An arginine on a surface loop marked the site, a positive charge beside the greasy side chains of a phenylalanine and a leucine. The loop belonged to the UPF0102 protein DFJ65_1685 from Dermacoccaceae, and the binder designed against it was a nanobody. All structures here were computed, and every statement about binding is a prediction drawn from a modeled interface rather than a measurement.

Target sequence: MDEEMTRHRRSLGAQGEEIAADYLRSLDWSLLERNWRCNEGELDMIAYDCETGAVVAVEVKTRNTAHFGRPVEHVGQDKIDRVHRLVRRWLYEQGLFAREVRVDLIGIVLVDDAVVDLEHLRDIA

Starting nanobody: EVKLVESGGGLVQPGGSLRLSCAASGSPVSKMLVGWYRQTPGKQRDLVADIEPFGLIKYGDSVKGRFTISRDNTKNTVYLQMNSLKPEDTAVYYCYGPPTPDLDYWGQGTQVTVSS

Co-folded model of the target and the binder:
């Protein structure tokens, strides 16, 4: 499969993650990691919020229609707790100190390759 | 094992300058919070300045504009440049670096005395 065809087959989630990355860069946040995995799970993005000094696990939810509820409405506490544990594991593996650790959620509605909505929920519990 | 070794303290006249050094071993200063606290007898340690891995710096209110913290990653050392020193800056200065939530590392302290 050639390189051009592979790029055109990116999943909705992969497209959403690129949009989220561009959004975070527009905030002057530093992207530290993308699509990190370990034997206990995965993280979409890890970023540094230079205004608060927090290392932030950013989870991205993307969908291709506006007729359902907001993408962020279906995130349960178990997932949030798991993301917190995973980012602390990542910090440990990097040998990196973080004064504050946070979980954020970005919800994106993408219709016909156009961003119809982007919502950034900070510090979700 | 992380170790922090301070140097550069001494006796200086009011209005003078000193530079303190905190040499770290066992972990890169680029991955740590490293800072300076100072203590006078009978008082709690007060934050002077610290620097985080990604460069965010905090200063204590009484030293803003007079003191500068900096980091040299190739020497694994954090510096505190102290200008316009006043007698109230007299204290023992401690280098501080908590590389993990469970463990705080403190240097042995270096005396700074500002007196005419």
């Amino acid at each position: 499969m050639d390189e051009e065809m592979t790029r055109h087959r990116r999943s909705l989630g992969a497209q959403g993650e690129e949009i989220a990355a561009d959004y975070l860069r527009s905030l002057d946040w530093s992207l530290l990691e993308r699509n990190w995995r370990c034997n206990e799970g995965e993280l979409d993005m890890i970023a540094y919020d230079c205004e608060t000094g927090a290392v932030v696990a950013v989870e991205v939810k993307t969908r291709n229609t506006a007729h359902f509820g907001r993408p962020v409405e279906h995130v349960g506490q178990d997932k949030i707790d798991r993301v917190h544990r995973l980012v602390r594991r990542w910090l440990y593996e990097q040998g990196l100190f973080a004064r504050e650790v946070r979980v954020d959620l970005i919800g994106i509605v993408l219709v016909d390759d156009a961003v119809v909505d982007l919502e950034h929920l900070r510090d979700i519990a | 094992e992380v170790k922090l070794v301070e140097s550069g303290g001494g006796l200086v006249q009011p209005g003078g300058s000193l530079r303190l050094s905190c040499a770290a071993s066992g972990s890169p200063v680029s991955k740590m919070l490293v800072g300076w606290y100072r203590q006078t007898p009978g008082k709690q340690r007060d934050l002077v300045a610290d620097i985080e891995p990604f460069g965010l710096i905090k200063y204590g209110d009484s030293v803003k504009g007079r003191f500068t913290i900096s980091r040299d990653n190739t020497k694994n050392t954090v510096y505190l440049q102290m200008n316009s020193l006043k007698p109230e800056d007299t204290a023992v200065y401690y280098c501080y670096g908590p590389p993990t939530p469970d463990l705080d590392y403190w240097g042995q302290g270096t005396q700074v005395t500002v007196s005419s």

Residues are numbered sequentially along each chain, without an antibody numbering scheme. In the starting model, the nanobody's Asp50 and Glu52 formed salt bridges with target Arg99, while its Phe54 lay against target Leu32, Tyr48 and Leu96. Lys31 of CDR1 hydrogen-bonded to the backbone of target Gln94 and paired backbone to backbone with target Phe97. Each mutant was built from, and compared with, the best design so far, called the incumbent.

## Mutant 1: Pro53Val

Pro53 of CDR2 rested on target Leu96 and Phe97. Swapping it for valine was predicted to destabilize the complex. The mutant could not be placed reliably, so its contacts were unknown. Valine is also nonpolar, which suggests that proline contributed through its ring shape or its restraint of the backbone.

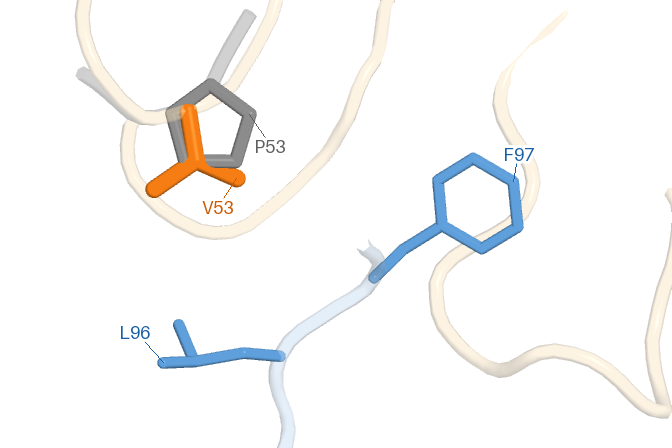
Pro53Val beside target Leu96 and Phe97, with the old side chain gray, the new one orange and target residues blue. Each close-up shows one of several predicted models, with close polar atoms joined by dashes; the description keeps to bonds found in a majority of the models.

## Mutant 2: Pro98Val

Pro98 of CDR3, which touched target Phe97, was also tried as valine. Predicted stability was essentially unchanged, and the starting design remained the incumbent. Valine kept the contact with Phe97, so this position apparently accepted another compact nonpolar residue.

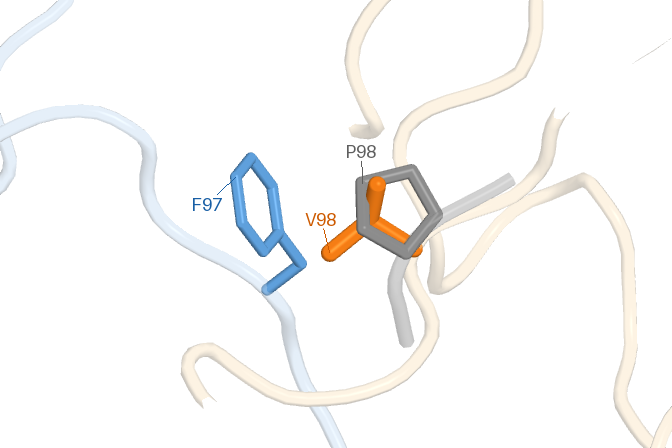
Pro98Val beside target Phe97.

## Mutant 3: Phe54Tyr

This swap added a hydroxyl to the CDR2 ring that lay against target Leu32, Tyr48 and Leu96. The complex was predicted to be destabilized, and no dependable binding arrangement emerged. A hydroxyl needs both room and a hydrogen-bond partner, and this largely nonpolar patch may have offered neither.

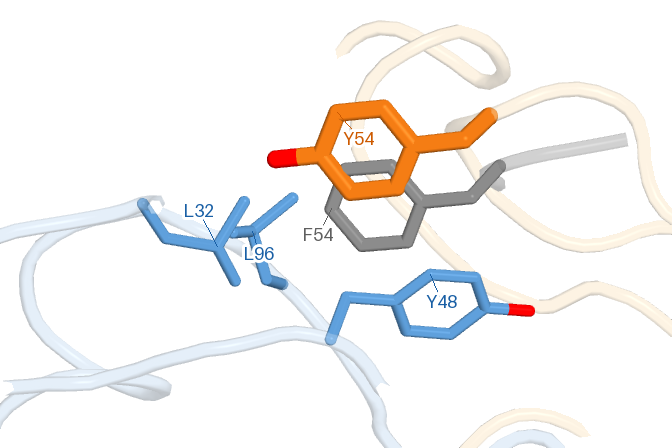
Phe54Tyr with target Leu32, Tyr48 and Leu96.

## Mutant 4: Leu33Asp and Phe54Gly

Leu33 of CDR1 leaned on target Phe97 and Arg99, and Phe54 covered the patch around target Leu32. Changing them to aspartate and glycine was predicted to destabilize the complex. The mutant's position was uncertain. Both swaps removed nonpolar surface, and one put a charge near an aromatic ring, but their effects could not be separated.

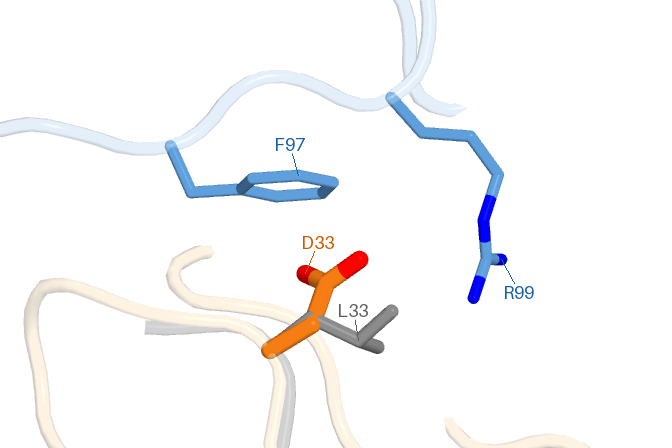
Leu33Asp, laid onto the earlier design's pose, with target Phe97 and Arg99.

## Mutant 5: Glu52Trp

Glu52 of CDR2 lay along target Arg99 and paired with its charge. With tryptophan in its place, the prediction was a destabilized complex with no well-defined pose. Tryptophan can stack on arginine, but here that probably could not repay a lost salt bridge and much added bulk.

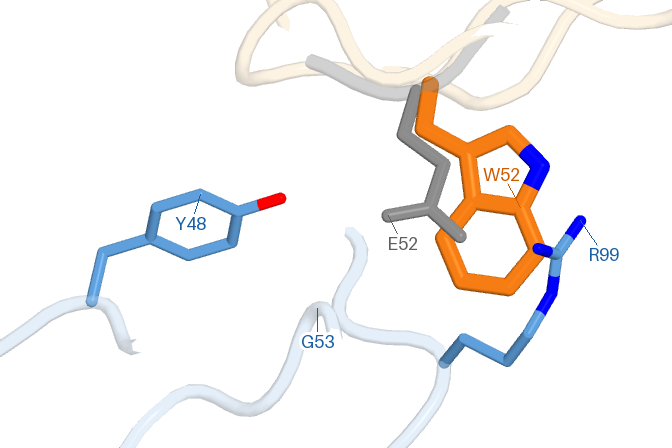
Glu52Trp, laid onto the earlier design's pose, with target Tyr48, Gly53 and Arg99.

## Mutant 6: Leu33Ile and Glu52Tyr

Isoleucine replaced the leucine touching target Phe97 and Arg99, while tyrosine replaced the glutamate paired with Arg99. Together they were predicted to destabilize the complex, and the model did not settle on an interface. Losing the acid was again a plausible cause, although isoleucine's different branching may have contributed.

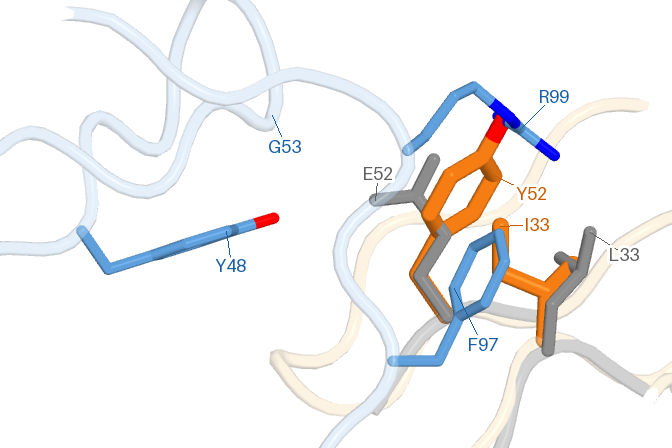
Glu52Tyr and Leu33Ile, laid onto the earlier design's pose, with target Tyr48, Gly53, Phe97 and Arg99.

## Mutant 7: Phe54Leu

Leucine offered a smaller, still nonpolar replacement for the ring against target Leu32, Tyr48 and Leu96. It was predicted to destabilize the complex, leaving the docking in doubt. Taken with the tyrosine result, this suggested that the patch favored phenylalanine's particular size and flat shape over greasiness alone.

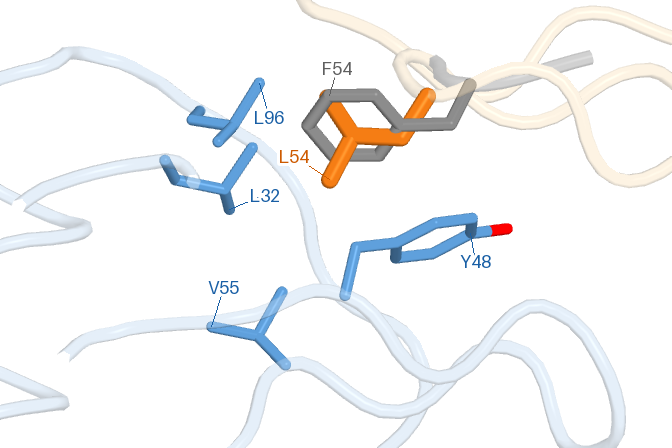
Phe54Leu with target Leu32, Tyr48, Val55 and Leu96.

## Mutant 8: Met32Ile, Asp50Pro and Phe54Tyr

The nanobody's Met32 only grazed target Phe97, Asp50 formed a salt bridge with target Arg99, and Phe54 occupied the nonpolar patch. Swapping all three was predicted to destabilize the complex. No trustworthy contacts could be read. Proline removed a charge and may have distorted the strand, but Phe54Tyr had been unfavorable alone, so the importance of Asp50 remained unresolved.

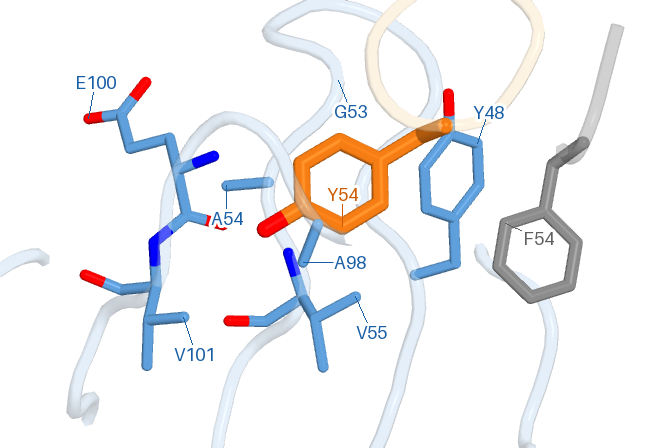
Phe54Tyr, laid onto the earlier design's pose, with target residues including Tyr48, Val55 and Ala98.

## Mutant 9: Leu33Met

Leu33, against target Phe97 and Arg99, became methionine, similar in size but unbranched. Even this conservative swap was predicted to destabilize the complex, and the starting design stayed the incumbent. Without a reliable pose the cause was unclear, though a more flexible chain may have fitted Phe97 less snugly.

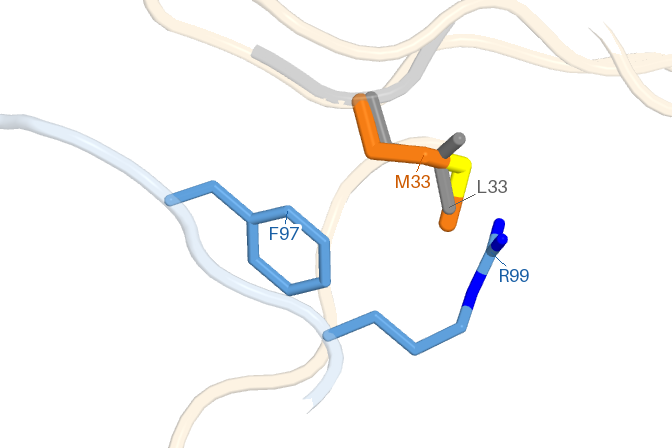
Leu33Met beside target Phe97 and Arg99.

## Mutant 10: Lys58Asn and Pro98Ala

The nanobody's Lys58 lay against target Arg99, bringing like charges together, and Pro98 touched target Phe97. The pair of swaps was predicted to stabilize the complex, and this mutant became the incumbent.

Asn58 only brushed Arg99. Ala98 kept the Phe97 contact, and Pro101 of CDR3 now reached that ring too. Relief of charge repulsion was a likely benefit, and alanine may have let CDR3 settle differently, but neither swap was tested alone.

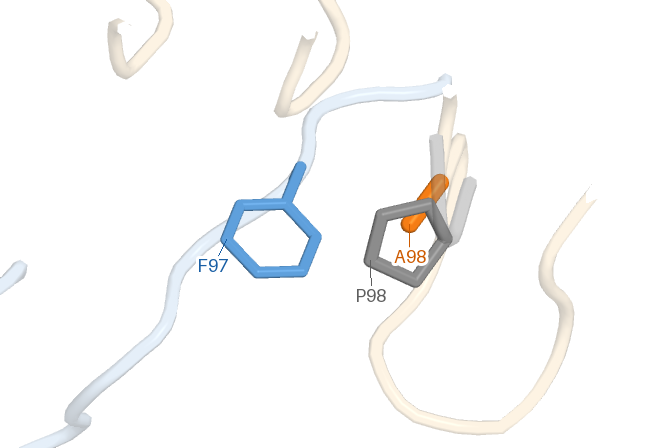
Pro98Ala beside target Phe97.

## Mutant 11: Glu52Gln, Phe54Arg and Asn58Arg

These swaps altered the acid paired with target Arg99, the ring on the nonpolar patch, and the asparagine at the edge of Arg99. The predicted destabilization was large, and the nanobody had no convincing placement. The mutant lost a negative charge and gained positive ones near a target arginine, one at a position suited to a nonpolar group. Any of these could have mattered.

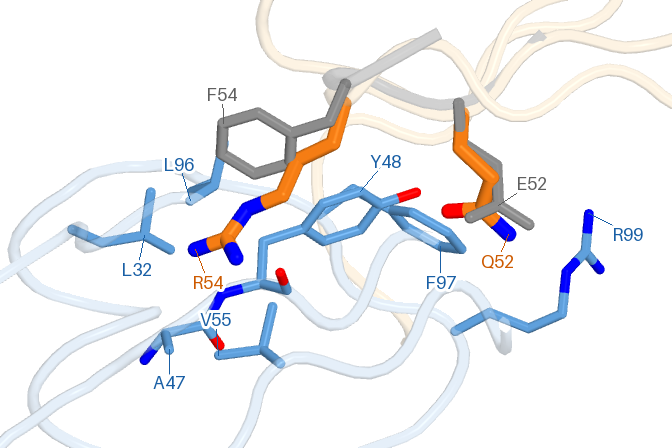
Phe54Arg and Glu52Gln, laid onto the earlier design's pose, with target residues including Leu32, Tyr48, Leu96 and Arg99.

## Mutant 12: Glu52Met and Phe54Tyr

Methionine replaced the glutamate bridging to target Arg99, and tyrosine replaced the ring on target Leu32, Tyr48 and Leu96. This combination was predicted to destabilize the complex greatly. Its pose was unreliable. Methionine roughly preserves glutamate's length without its charge, so a lost salt bridge may have compounded the cost of tyrosine.

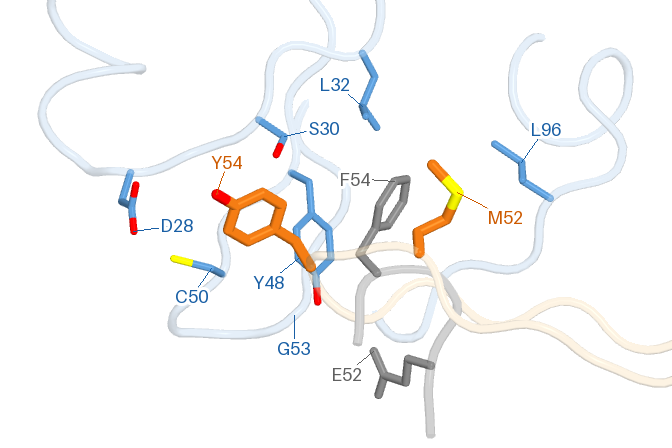
Phe54Tyr and Glu52Met with target residues including Leu32, Tyr48, Gly53 and Leu96.

## Mutant 13: Glu52Asp

This swap shortened the acid lying against target Arg99 by one methylene. It was predicted to stabilize the complex and was carried forward in the new incumbent.

Asp52 retained the packing and salt bridge with Arg99 and added a hydrogen bond to target Tyr48. Phe54 gained contact with target Val55, and the backbone of the nanobody's Leu56 hydrogen-bonded to Arg99, although Leu33 no longer lay against that arginine. The shorter acid seemed to seat CDR2 more closely while keeping the charge that the other replacements at 52 had lacked.

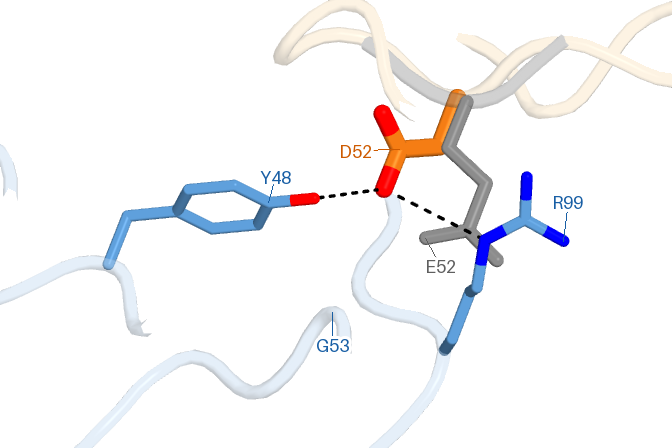
Glu52Asp with target Tyr48, Gly53 and Arg99.

## Mutant 14: Pro99Arg

The nanobody's Pro99, in CDR3, made only glancing contact with target Leu96 and Phe97. Arginine there was predicted to stabilize the complex, giving a new incumbent. It touched the same residues just as lightly, so the contacts did not explain the gain.

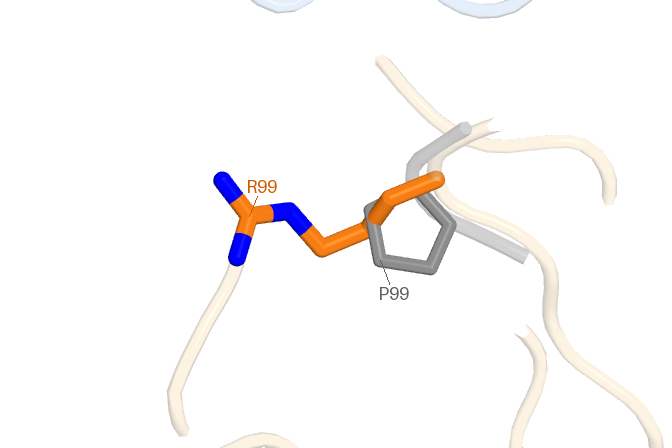
Pro99Arg in the nanobody, with no target residue close enough to be drawn.

## Mutant 15: Val29Ile, Ile57Ala and Thr100Ser

Val29 of CDR1 had no persistent target contact, Ile57 of CDR2 skimmed target Arg99, and Thr100 of CDR3 skimmed target Phe97. The three swaps together were predicted to stabilize the complex and were kept. Their contacts remained essentially the same, leaving the improvement unexplained and no single swap to credit.

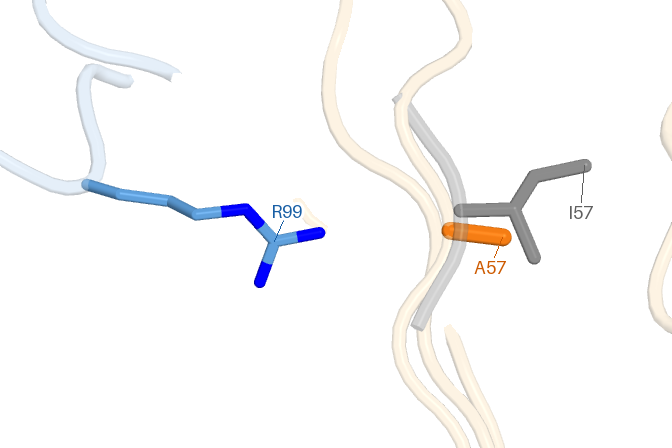
Ile57Ala beside target Arg99.

## The resulting design

Mutant 15 was the best design overall, carrying Val29Ile, Glu52Asp, Ile57Ala, Lys58Asn, Pro98Ala, Pro99Arg and Thr100Ser. Its complex was predicted to be far more stable than the starting one, and its interface was modeled with confidence.

Final nanobody: EVKLVESGGGLVQPGGSLRLSCAASGSPISKMLVGWYRQTPGKQRDLVADIDPFGLANYGDSVKGRFTISRDNTKNTVYLQMNSLKPEDTAVYYCYGARSPDLDYWGQGTQVTVSS

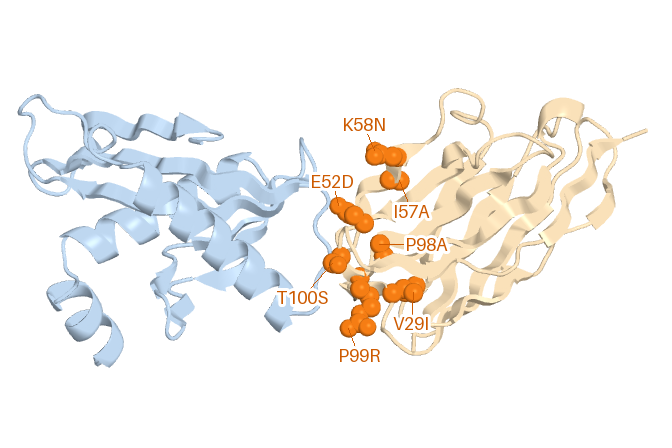
The whole final complex, with the target pale blue, the nanobody pale orange and side chains that differ from the start as orange spheres.

## What the target favored

Around target Arg99, the predictions favored acids at nanobody positions 50 and 52, though 50 was never varied alone. Aspartate suited 52 best, also reaching target Tyr48, while the Leu56 backbone offered Arg99 a hydrogen bond. A neutral residue at 58 accompanied an improvement.

On the nonpolar surface, they favored Phe54 against target Leu32, Tyr48, Val55 and Leu96, with Pro53 against Leu96 and Phe97. Target Phe97 was further covered by Leu33, Pro101 and a small nonpolar residue at 98. Lys31, never varied, maintained its hydrogen bonds to the target backbone at Gln94 and Phe97.

The predictions argued against uncharged residues at 52 and, less directly, positive charge beside target Arg99. They also disfavored replacing Leu33, Pro53 or Phe54, where even chemically similar side chains were predicted to destabilize the complex.